A binder for this site has to cover a helical surface that mixes lysines and glutamines with small or nonpolar residues. Charges and amides need polar partners, while the flatter stretches of glycine and alanine offer little except close packing. The target is a transcriptional regulator from Chlorobiaceae, possibly a single domain of it. All structures and binding effects described here are computed, and none has been measured in a laboratory.

Target sequence: MLVCCQEILQLDDKDMDDVILRLKKVNGQIQGLIRMVENSDNCEKVIVQFQAAKAALDKTYSLVLDRSLKECMSHNDTENVGRILKLISKH

Starting minibinder, 92 residues: GSPAEAALDLLDDIIDLYKKLIKKLEKSNSPKNKPLAKKLKKALKELEKKKEKIEDKLDSGDDDDDDILDDAQDLQADAWYFFYDIVDEING

The binder engages the target through helices 1 and 3. Each round alters the parent sequence, meaning the best design so far, and substitutions are carried forward only when the variant replaces that parent.

## Round 1: Positions 13, 73, 77 and 81

The variant p.Asp13Glu + p.Gln73Glu + p.Ala77Gly + p.Tyr81Arg is expected to be a much weaker binder and is dropped. In the parent, Asp13 on helix 1 forms a salt bridge with target Lys45. On helix 3, Gln73 touches target Ala52, Ala77 meets target Gln29, and Tyr81 lies across target Leu21, Lys24 and Lys25.

The variant cannot be placed reliably, so its contacts are unknown. Arginine may be repelled by the lysines, and glycine may loosen the helix.

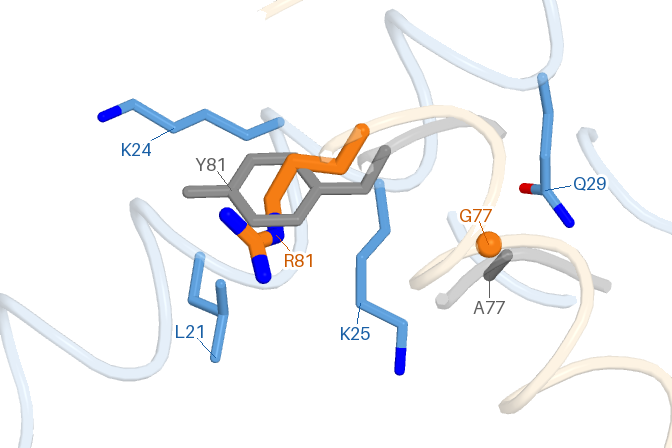
The substitutions p.Tyr81Arg + p.Ala77Gly, with old side chains in gray, new ones in orange, and target Leu21, Lys24, Lys25 and Gln29 in blue. Here and below, any dashes link polar atoms that lie close in one sampled model; some don't hold up in repeat predictions, and the text doesn't count them.

## Round 2: Phenylalanine at 73

Computed binding goes up with p.Gln73Phe, which enters the parent sequence. Glutamine touches only target Ala52, whereas the ring spreads over Gln51, Ala52 and Ala55. Alanines leave a shallow nonpolar patch on a helix, and a broad aromatic side chain probably shields it from water better than an amide does.

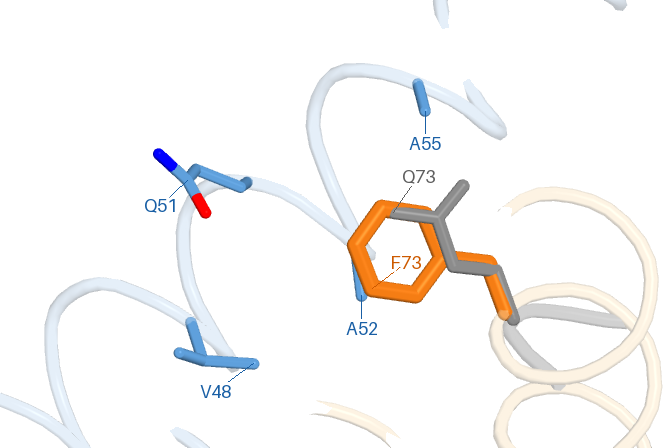
The substitution p.Gln73Phe beside target Val48, Gln51, Ala52 and Ala55.

## Round 3: Positions 17, 70, 73 and 74

Together, p.Leu17Phe + p.Asp70Met + p.Phe73Leu + p.Asp74Glu are predicted to weaken binding greatly, so the parent stays. Its Leu17, on helix 1, rests against target Arg35, while Asp70 and Asp74 on helix 3 pair with target Lys59. No dependable complex emerges for the variant. Losing a charge at 70 and the ring at 73 could both matter, but their effects cannot be separated.

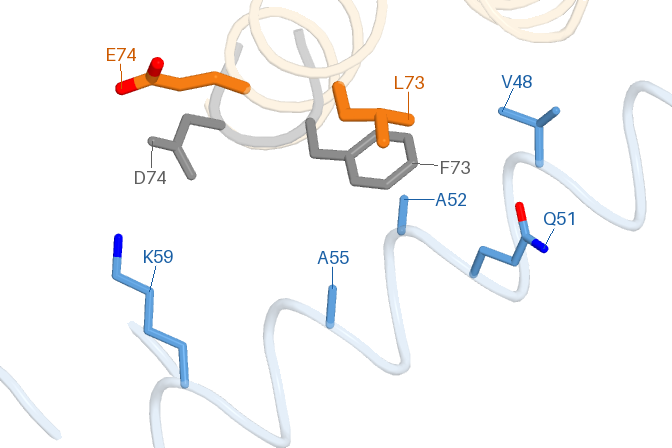
The substitutions p.Phe73Leu + p.Asp74Glu near target Gln51, Ala52, Ala55 and Lys59.

## Round 4: Along helix 3

The combination p.Phe73Glu + p.Asp78Tyr + p.Trp80Ser + p.Tyr84Asn severely underperforms in silico and is set aside. In the parent, Trp80 covers target Gly28, Gln29, Gly32 and Gln49, and hydrogen-bonds to Gln49. Asp78 forms a salt bridge with target Lys25, and Tyr84 lies on target Gly28 and Gln31.

Glycines expose the helix backbone to large, flat side chains. The variant's placement is uncertain, but removing these rings and an acid plausibly strips away much of the interface.

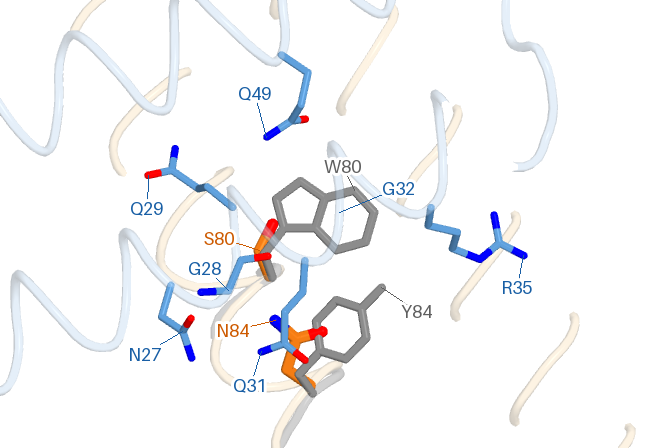
The substitutions p.Trp80Ser + p.Tyr84Asn, laid onto the earlier design's pose, with target Gly28, Gln29, Gln31, Gly32 and Gln49.

## Round 5: Serine at 77

With p.Ala77Ser, computed binding goes down sharply, and alanine is retained. Either residue touches target Gln29, so the contacts do not explain the loss. One possibility is that this spot needs a small, nonpolar helix former, a description that neither serine nor the glycine of round 1 meets.

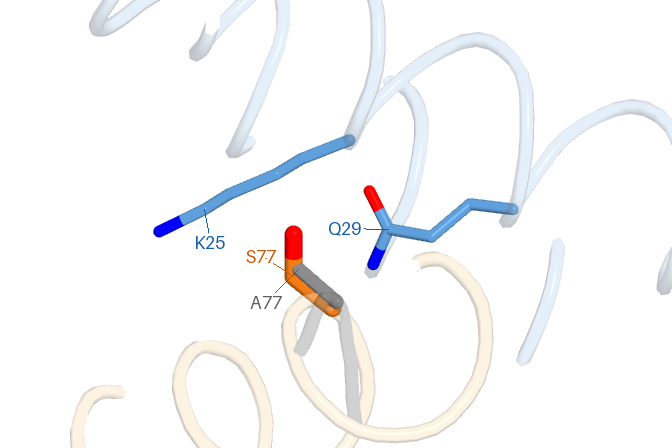
The substitution p.Ala77Ser next to target Lys25 and Gln29.

## Round 6: Positions 13 and 84

The pair p.Asp13Tyr + p.Tyr84Gln is predicted to weaken binding substantially and is not kept. Tyr13 gives up the salt bridge to target Lys45, but lies against Met36, Asp41 and Lys45 and hydrogen-bonds to Asp41. Gln84 still reaches target Gln31 but leaves Gly28, and binder Leu17 loses touch with target Arg35. The losses may outweigh the gains, although neither substitution is tested alone.

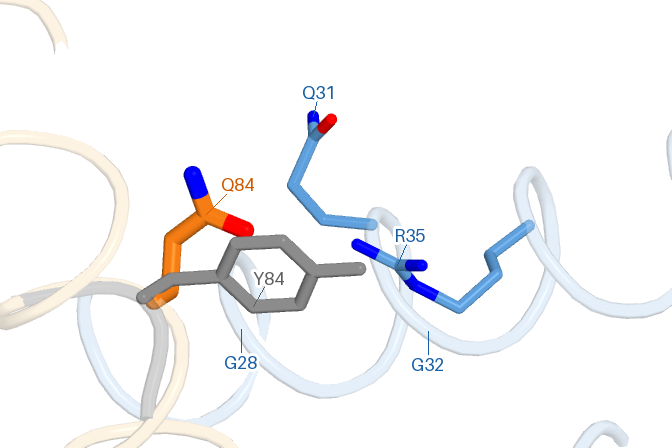
The substitution p.Tyr84Gln with target Gly28, Gln31, Gly32 and Arg35.

## Round 7: Positions 74 and 81

Carrying p.Asp74Ile + p.Tyr81Glu, the design is expected to be a far weaker binder, and the parent stands. There is no trustworthy bound model to inspect. Isoleucine cannot continue the salt bridge to target Lys59. Glutamate might seem suited to target Lys24 and Lys25, but lysine also has a long hydrocarbon stem, and a ring probably covers those stems and Leu21 better.

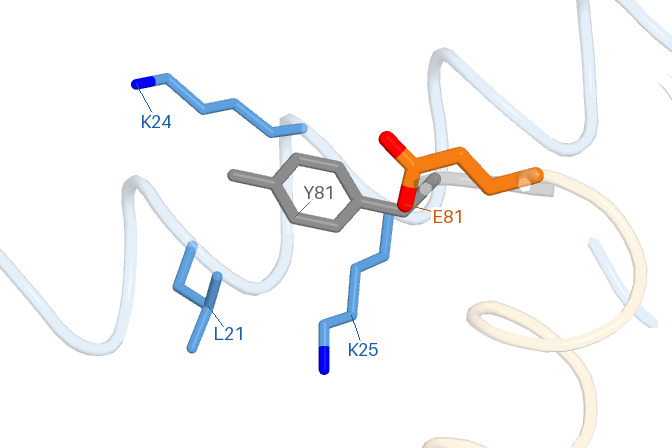
The substitution p.Tyr81Glu facing target Leu21, Lys24 and Lys25.

## Round 8: Glutamate at 6

The substitution p.Ala6Glu leaves computed binding about the same and is not adopted. Ala6, on helix 1, only grazes target Glu44 and Val48. Glutamate brings a like charge near Glu44, but at the rim of the interface water may screen the repulsion.

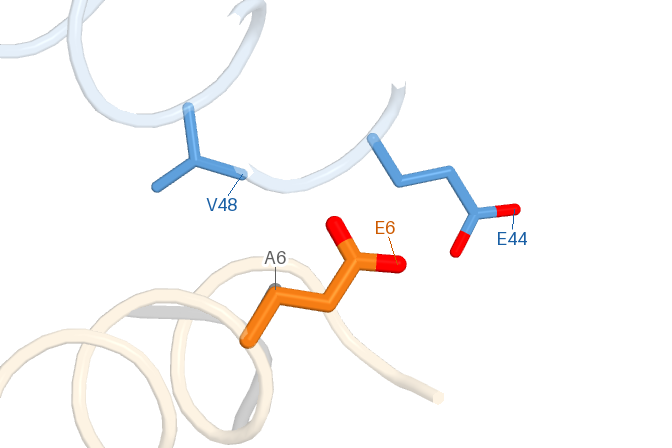
The substitution p.Ala6Glu near target Glu44 and Val48.

## Round 9: Positions 54, 70, 73 and 76

For p.Ile54Leu + p.Asp70Ala + p.Phe73Arg + p.Gln76Ser, computed binding goes down steeply, and the set is discarded. Position 54, on helix 2, has no lasting target contact before or after. Ala70 loses the salt bridge to target Lys59, and Arg73 keeps target Ala52 and Ala55 but not Gln51.

Gln76 on helix 3 hydrogen-bonds to target Gln29 and Gln49, whereas the shorter serine scarcely reaches Gln49. Binder Trp80 also loses its bond to Gln49. New packing between binder Leu10 and target Lys45 apparently cannot offset this thinner polar network.

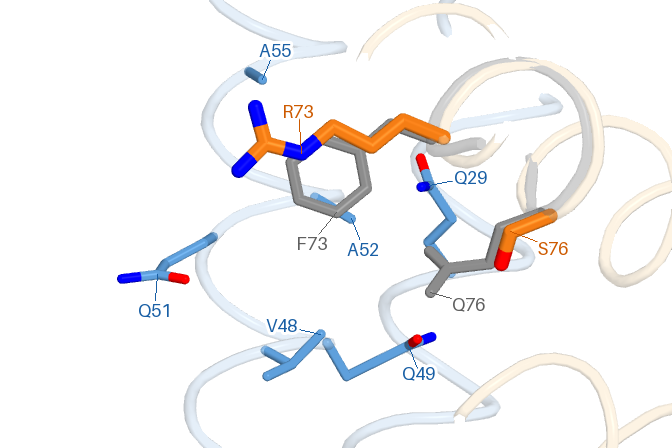
The substitutions p.Phe73Arg + p.Gln76Ser with target Gln29, Gln49, Gln51, Ala52 and Ala55.

## Round 10: Aliphatic residues at 73 and 81

The variant p.Phe73Val + p.Tyr81Leu underperforms in silico by a wide margin, so both rings stay. It yields no convincing bound arrangement. The replacements are nonpolar but smaller, which suggests that covering the target's Ala52 patch, its Leu21 patch or both depends on reach and shape as well as hydrophobicity.

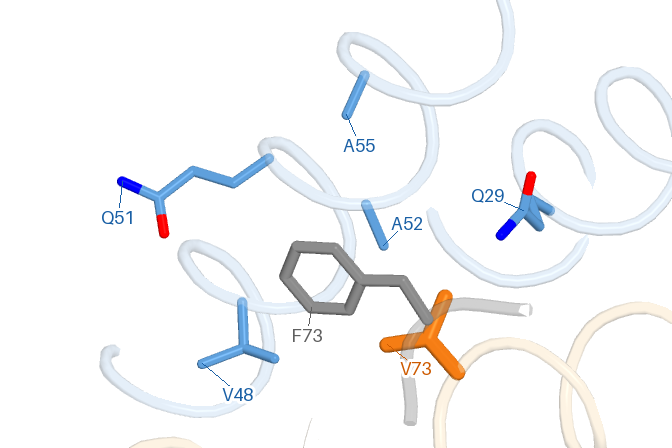
The substitution p.Phe73Val beside target Val48, Gln51, Ala52 and Ala55.

## Round 11: Positions 17 and 73

Introducing p.Leu17Pro + p.Phe73Leu is predicted to weaken binding drastically, and neither is kept. The new contacts are again uncertain. Proline lacks a backbone amide hydrogen and may distort helix 1 where Leu17 meets target Arg35, while leucine at 73 offers the target's alanines no flat face.

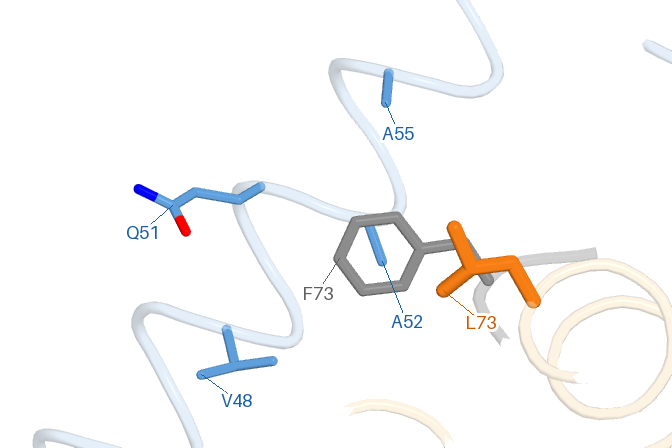
The substitution p.Phe73Leu opposite target Val48, Gln51, Ala52 and Ala55.

## Round 12: Positions 76 and 92

With p.Gln76Asp + p.Gly92Gln, the design is expected to be a stronger binder and becomes the parent sequence. Asp76 preserves the hydrogen bonds to target Gln29 and Gln49. The terminal residue 92 makes no persistent target contact in either form, and binder Leu10 slips away from target Met36.

A charged carboxylate may accept hydrogen bonds from the target's amides more effectively than glutamine does. That is an inference, since the partners are unchanged and the substitutions arrive together.

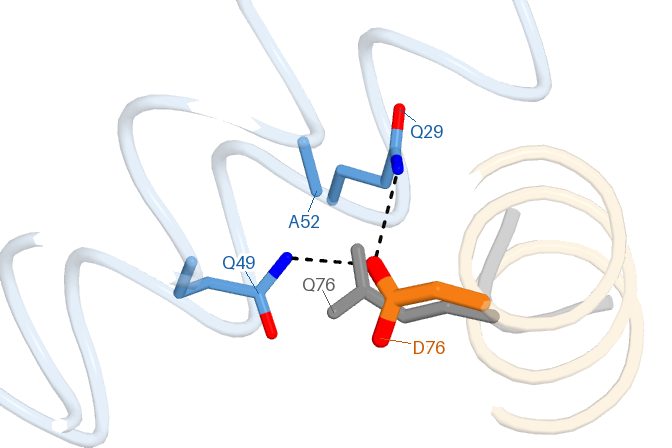
The substitution p.Gln76Asp with target Gln29, Gln49 and Ala52.

## Round 13: Glutamate at 65

After p.Asp65Glu, computed binding is essentially unchanged, and aspartate remains. Neither acid engages the target from this part of helix 3, so an extra methylene with the same charge presumably has little to affect.

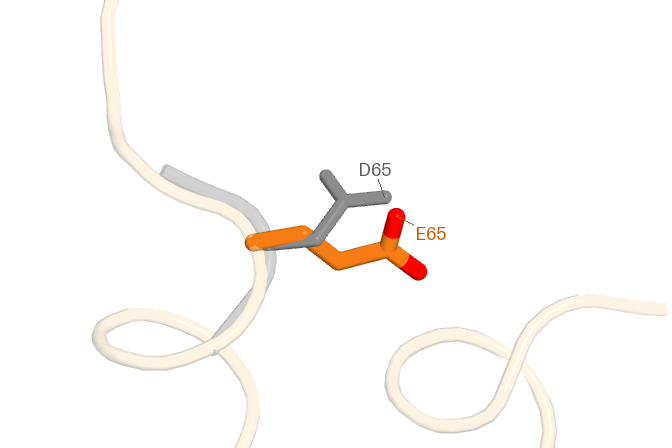
The substitution p.Asp65Glu, with no target residue close enough to draw.

## Round 14: Serine at the amino terminus

The variant p.Gly1Ser roughly matches the parent in silico and does not replace it. This loop position holds no stable contact with the target as either glycine or serine.

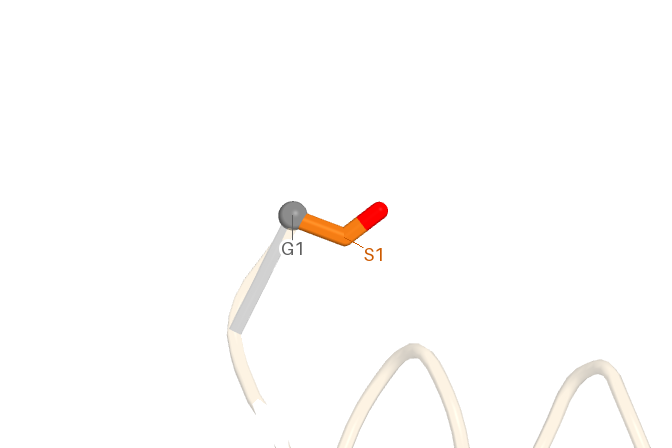
The substitution p.Gly1Ser, with no target residue within drawing range.

## Round 15: Positions 1, 13, 54 and 85

The set p.Gly1Ser + p.Asp13Tyr + p.Ile54Leu + p.Asp85Gln is predicted to strengthen binding, and all of it passes into the parent sequence. Tyr13 trades the salt bridge with target Lys45 for packing against Met36, Asp41 and Lys45 and a hydrogen bond to Asp41. Binder Asp9 gains a backbone hydrogen bond with target Lys45.

Positions 1, 54 and 85 (on helix 3) have no sustained target contact, making Tyr13 the likeliest contributor, though it is not isolated. Its partners match those in round 6, which suggests that the earlier loss comes from Gln84.

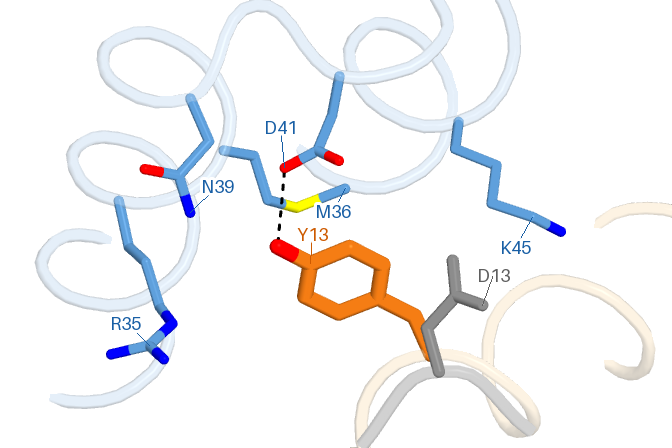
The substitution p.Asp13Tyr among target Arg35, Met36, Asn39, Asp41 and Lys45.

## Round 16: Positions 10 and 84

With p.Leu10Glu + p.Tyr84Asn, computed binding goes down, and the parent is retained. Leu10 on helix 1 nestles against target Lys45, Val48 and Gln49, and glutamate loses Gln49. Asn84 hydrogen-bonds to target Gln31 but gives up the packing on Gly28 and Gln31.

Elsewhere, binder Asp9 and Tyr13 lose their contacts with target Lys45, and Trp80 loses its bond to target Gln49. A new hydrogen bond seems poor compensation for a looser fit.

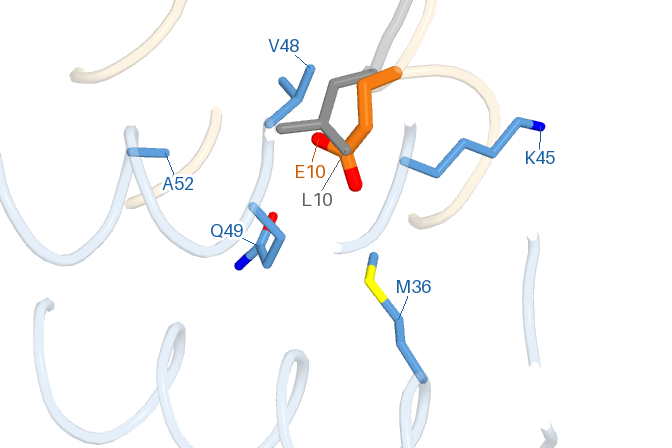
The substitution p.Leu10Glu near target Met36, Lys45, Val48 and Gln49.

## Round 17: Positions 6, 7, 10 and 74

The variant p.Ala6Leu + p.Ala7Leu + p.Leu10Phe + p.Asp74Phe heavily underperforms in silico and is dropped. In the parent, both helix 1 alanines just brush target Val48, which Leu10 already covers. The variant finds no well-defined position on the target. Crowding around Val48 and loss of the Asp74 salt bridge to target Lys59 are both possible causes.

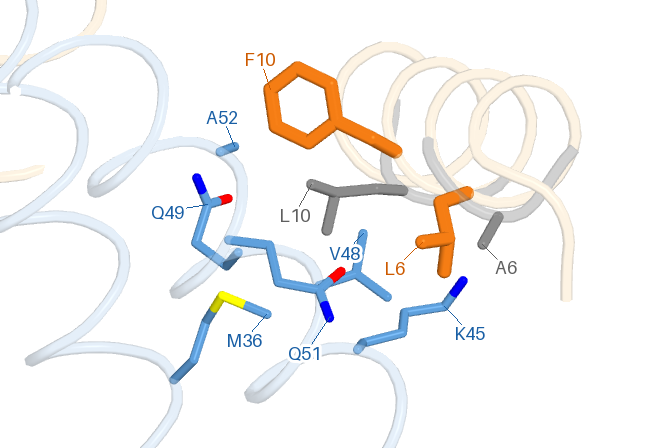
The substitutions p.Leu10Phe + p.Ala6Leu, laid onto the earlier design's pose, with target Met36, Lys45, Val48 and Gln49.

## Round 18: Positions 17 and 84

The pair p.Leu17Phe + p.Tyr84Pro makes little difference to predicted binding, so the parent stays. Phe17 still leans on target Arg35, and Pro84 preserves packing with target Gly28 and Gln31. Binder Tyr13 gains a hydrogen bond to target Arg35, Asp76 picks up target Ala52, Ala77 shifts from target Gln29 to Lys25, and Asp9 loses its bond with target Lys45.

Unlike glutamine and asparagine, proline keeps Gly28 covered, so that packing may matter more than aromaticity. It may also disturb a helix less near its end.

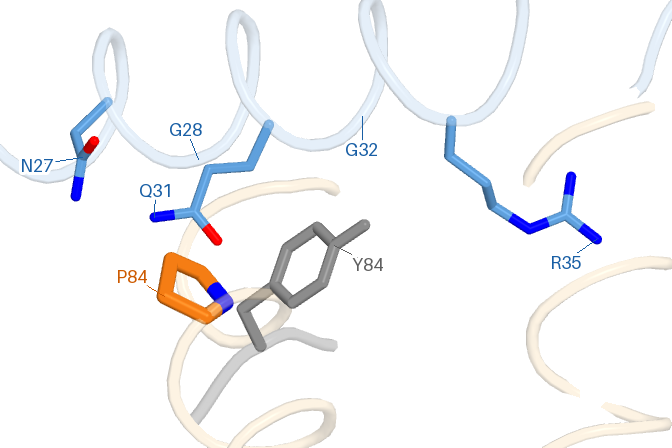
The substitution p.Tyr84Pro beside target Asn27, Gly28, Gln31 and Gly32.

## The final design and what the target wants

The best design is the one from round 15, which is expected to be a far stronger binder than the start. It carries p.Gly1Ser + p.Asp13Tyr + p.Ile54Leu + p.Gln73Phe + p.Gln76Asp + p.Asp85Gln + p.Gly92Gln.

Final sequence: SSPAEAALDLLDYIIDLYKKLIKKLEKSNSPKNKPLAKKLKKALKELEKKKEKLEDKLDSGDDDDDDILDDAFDLDADAWYFFYQIVDEINQ

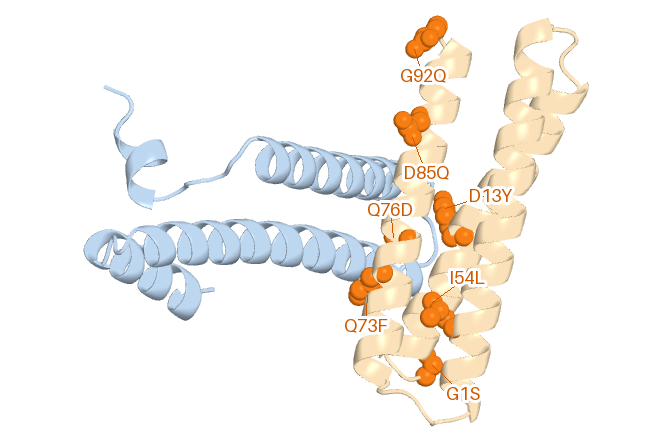
The whole final complex, with the target in pale blue, the binder in pale orange and side chains that differ from the start as orange spheres.

The predictions favor broad side chains along binder helix 3. Phe73 covers target Val48, Gln51, Ala52 and Ala55, and it is the only gain traced to a single substitution. Trp80 lies over target Gly28 and Gly32, and Tyr81 over target Leu21, Lys24 and Lys25, although the evidence for both comes from combined changes. Position 84 appears to need packing against target Gly28, which tyrosine or proline can supply, and position 77 does best as alanine.

Around this packing, the favored design places acids opposite the target's lysines and amides: Asp70 and Asp74 at Lys59, Asp78 at Lys25, and Asp76 at Gln29 and Gln49. On helix 1, it sets Leu10 against target Val48, Tyr13 against target Met36, Asp41 and Lys45, and a nonpolar residue at 17 against target Arg35.

The predictions argue against serine at 77 and, less directly, against shrinking or charging the rings at 73, 80 and 81, putting an amide at 84, removing the helix 3 acids that face lysines, or adding bulk around target Val48. Conservative substitutions away from the interface, tried alone, leave computed binding about where it is.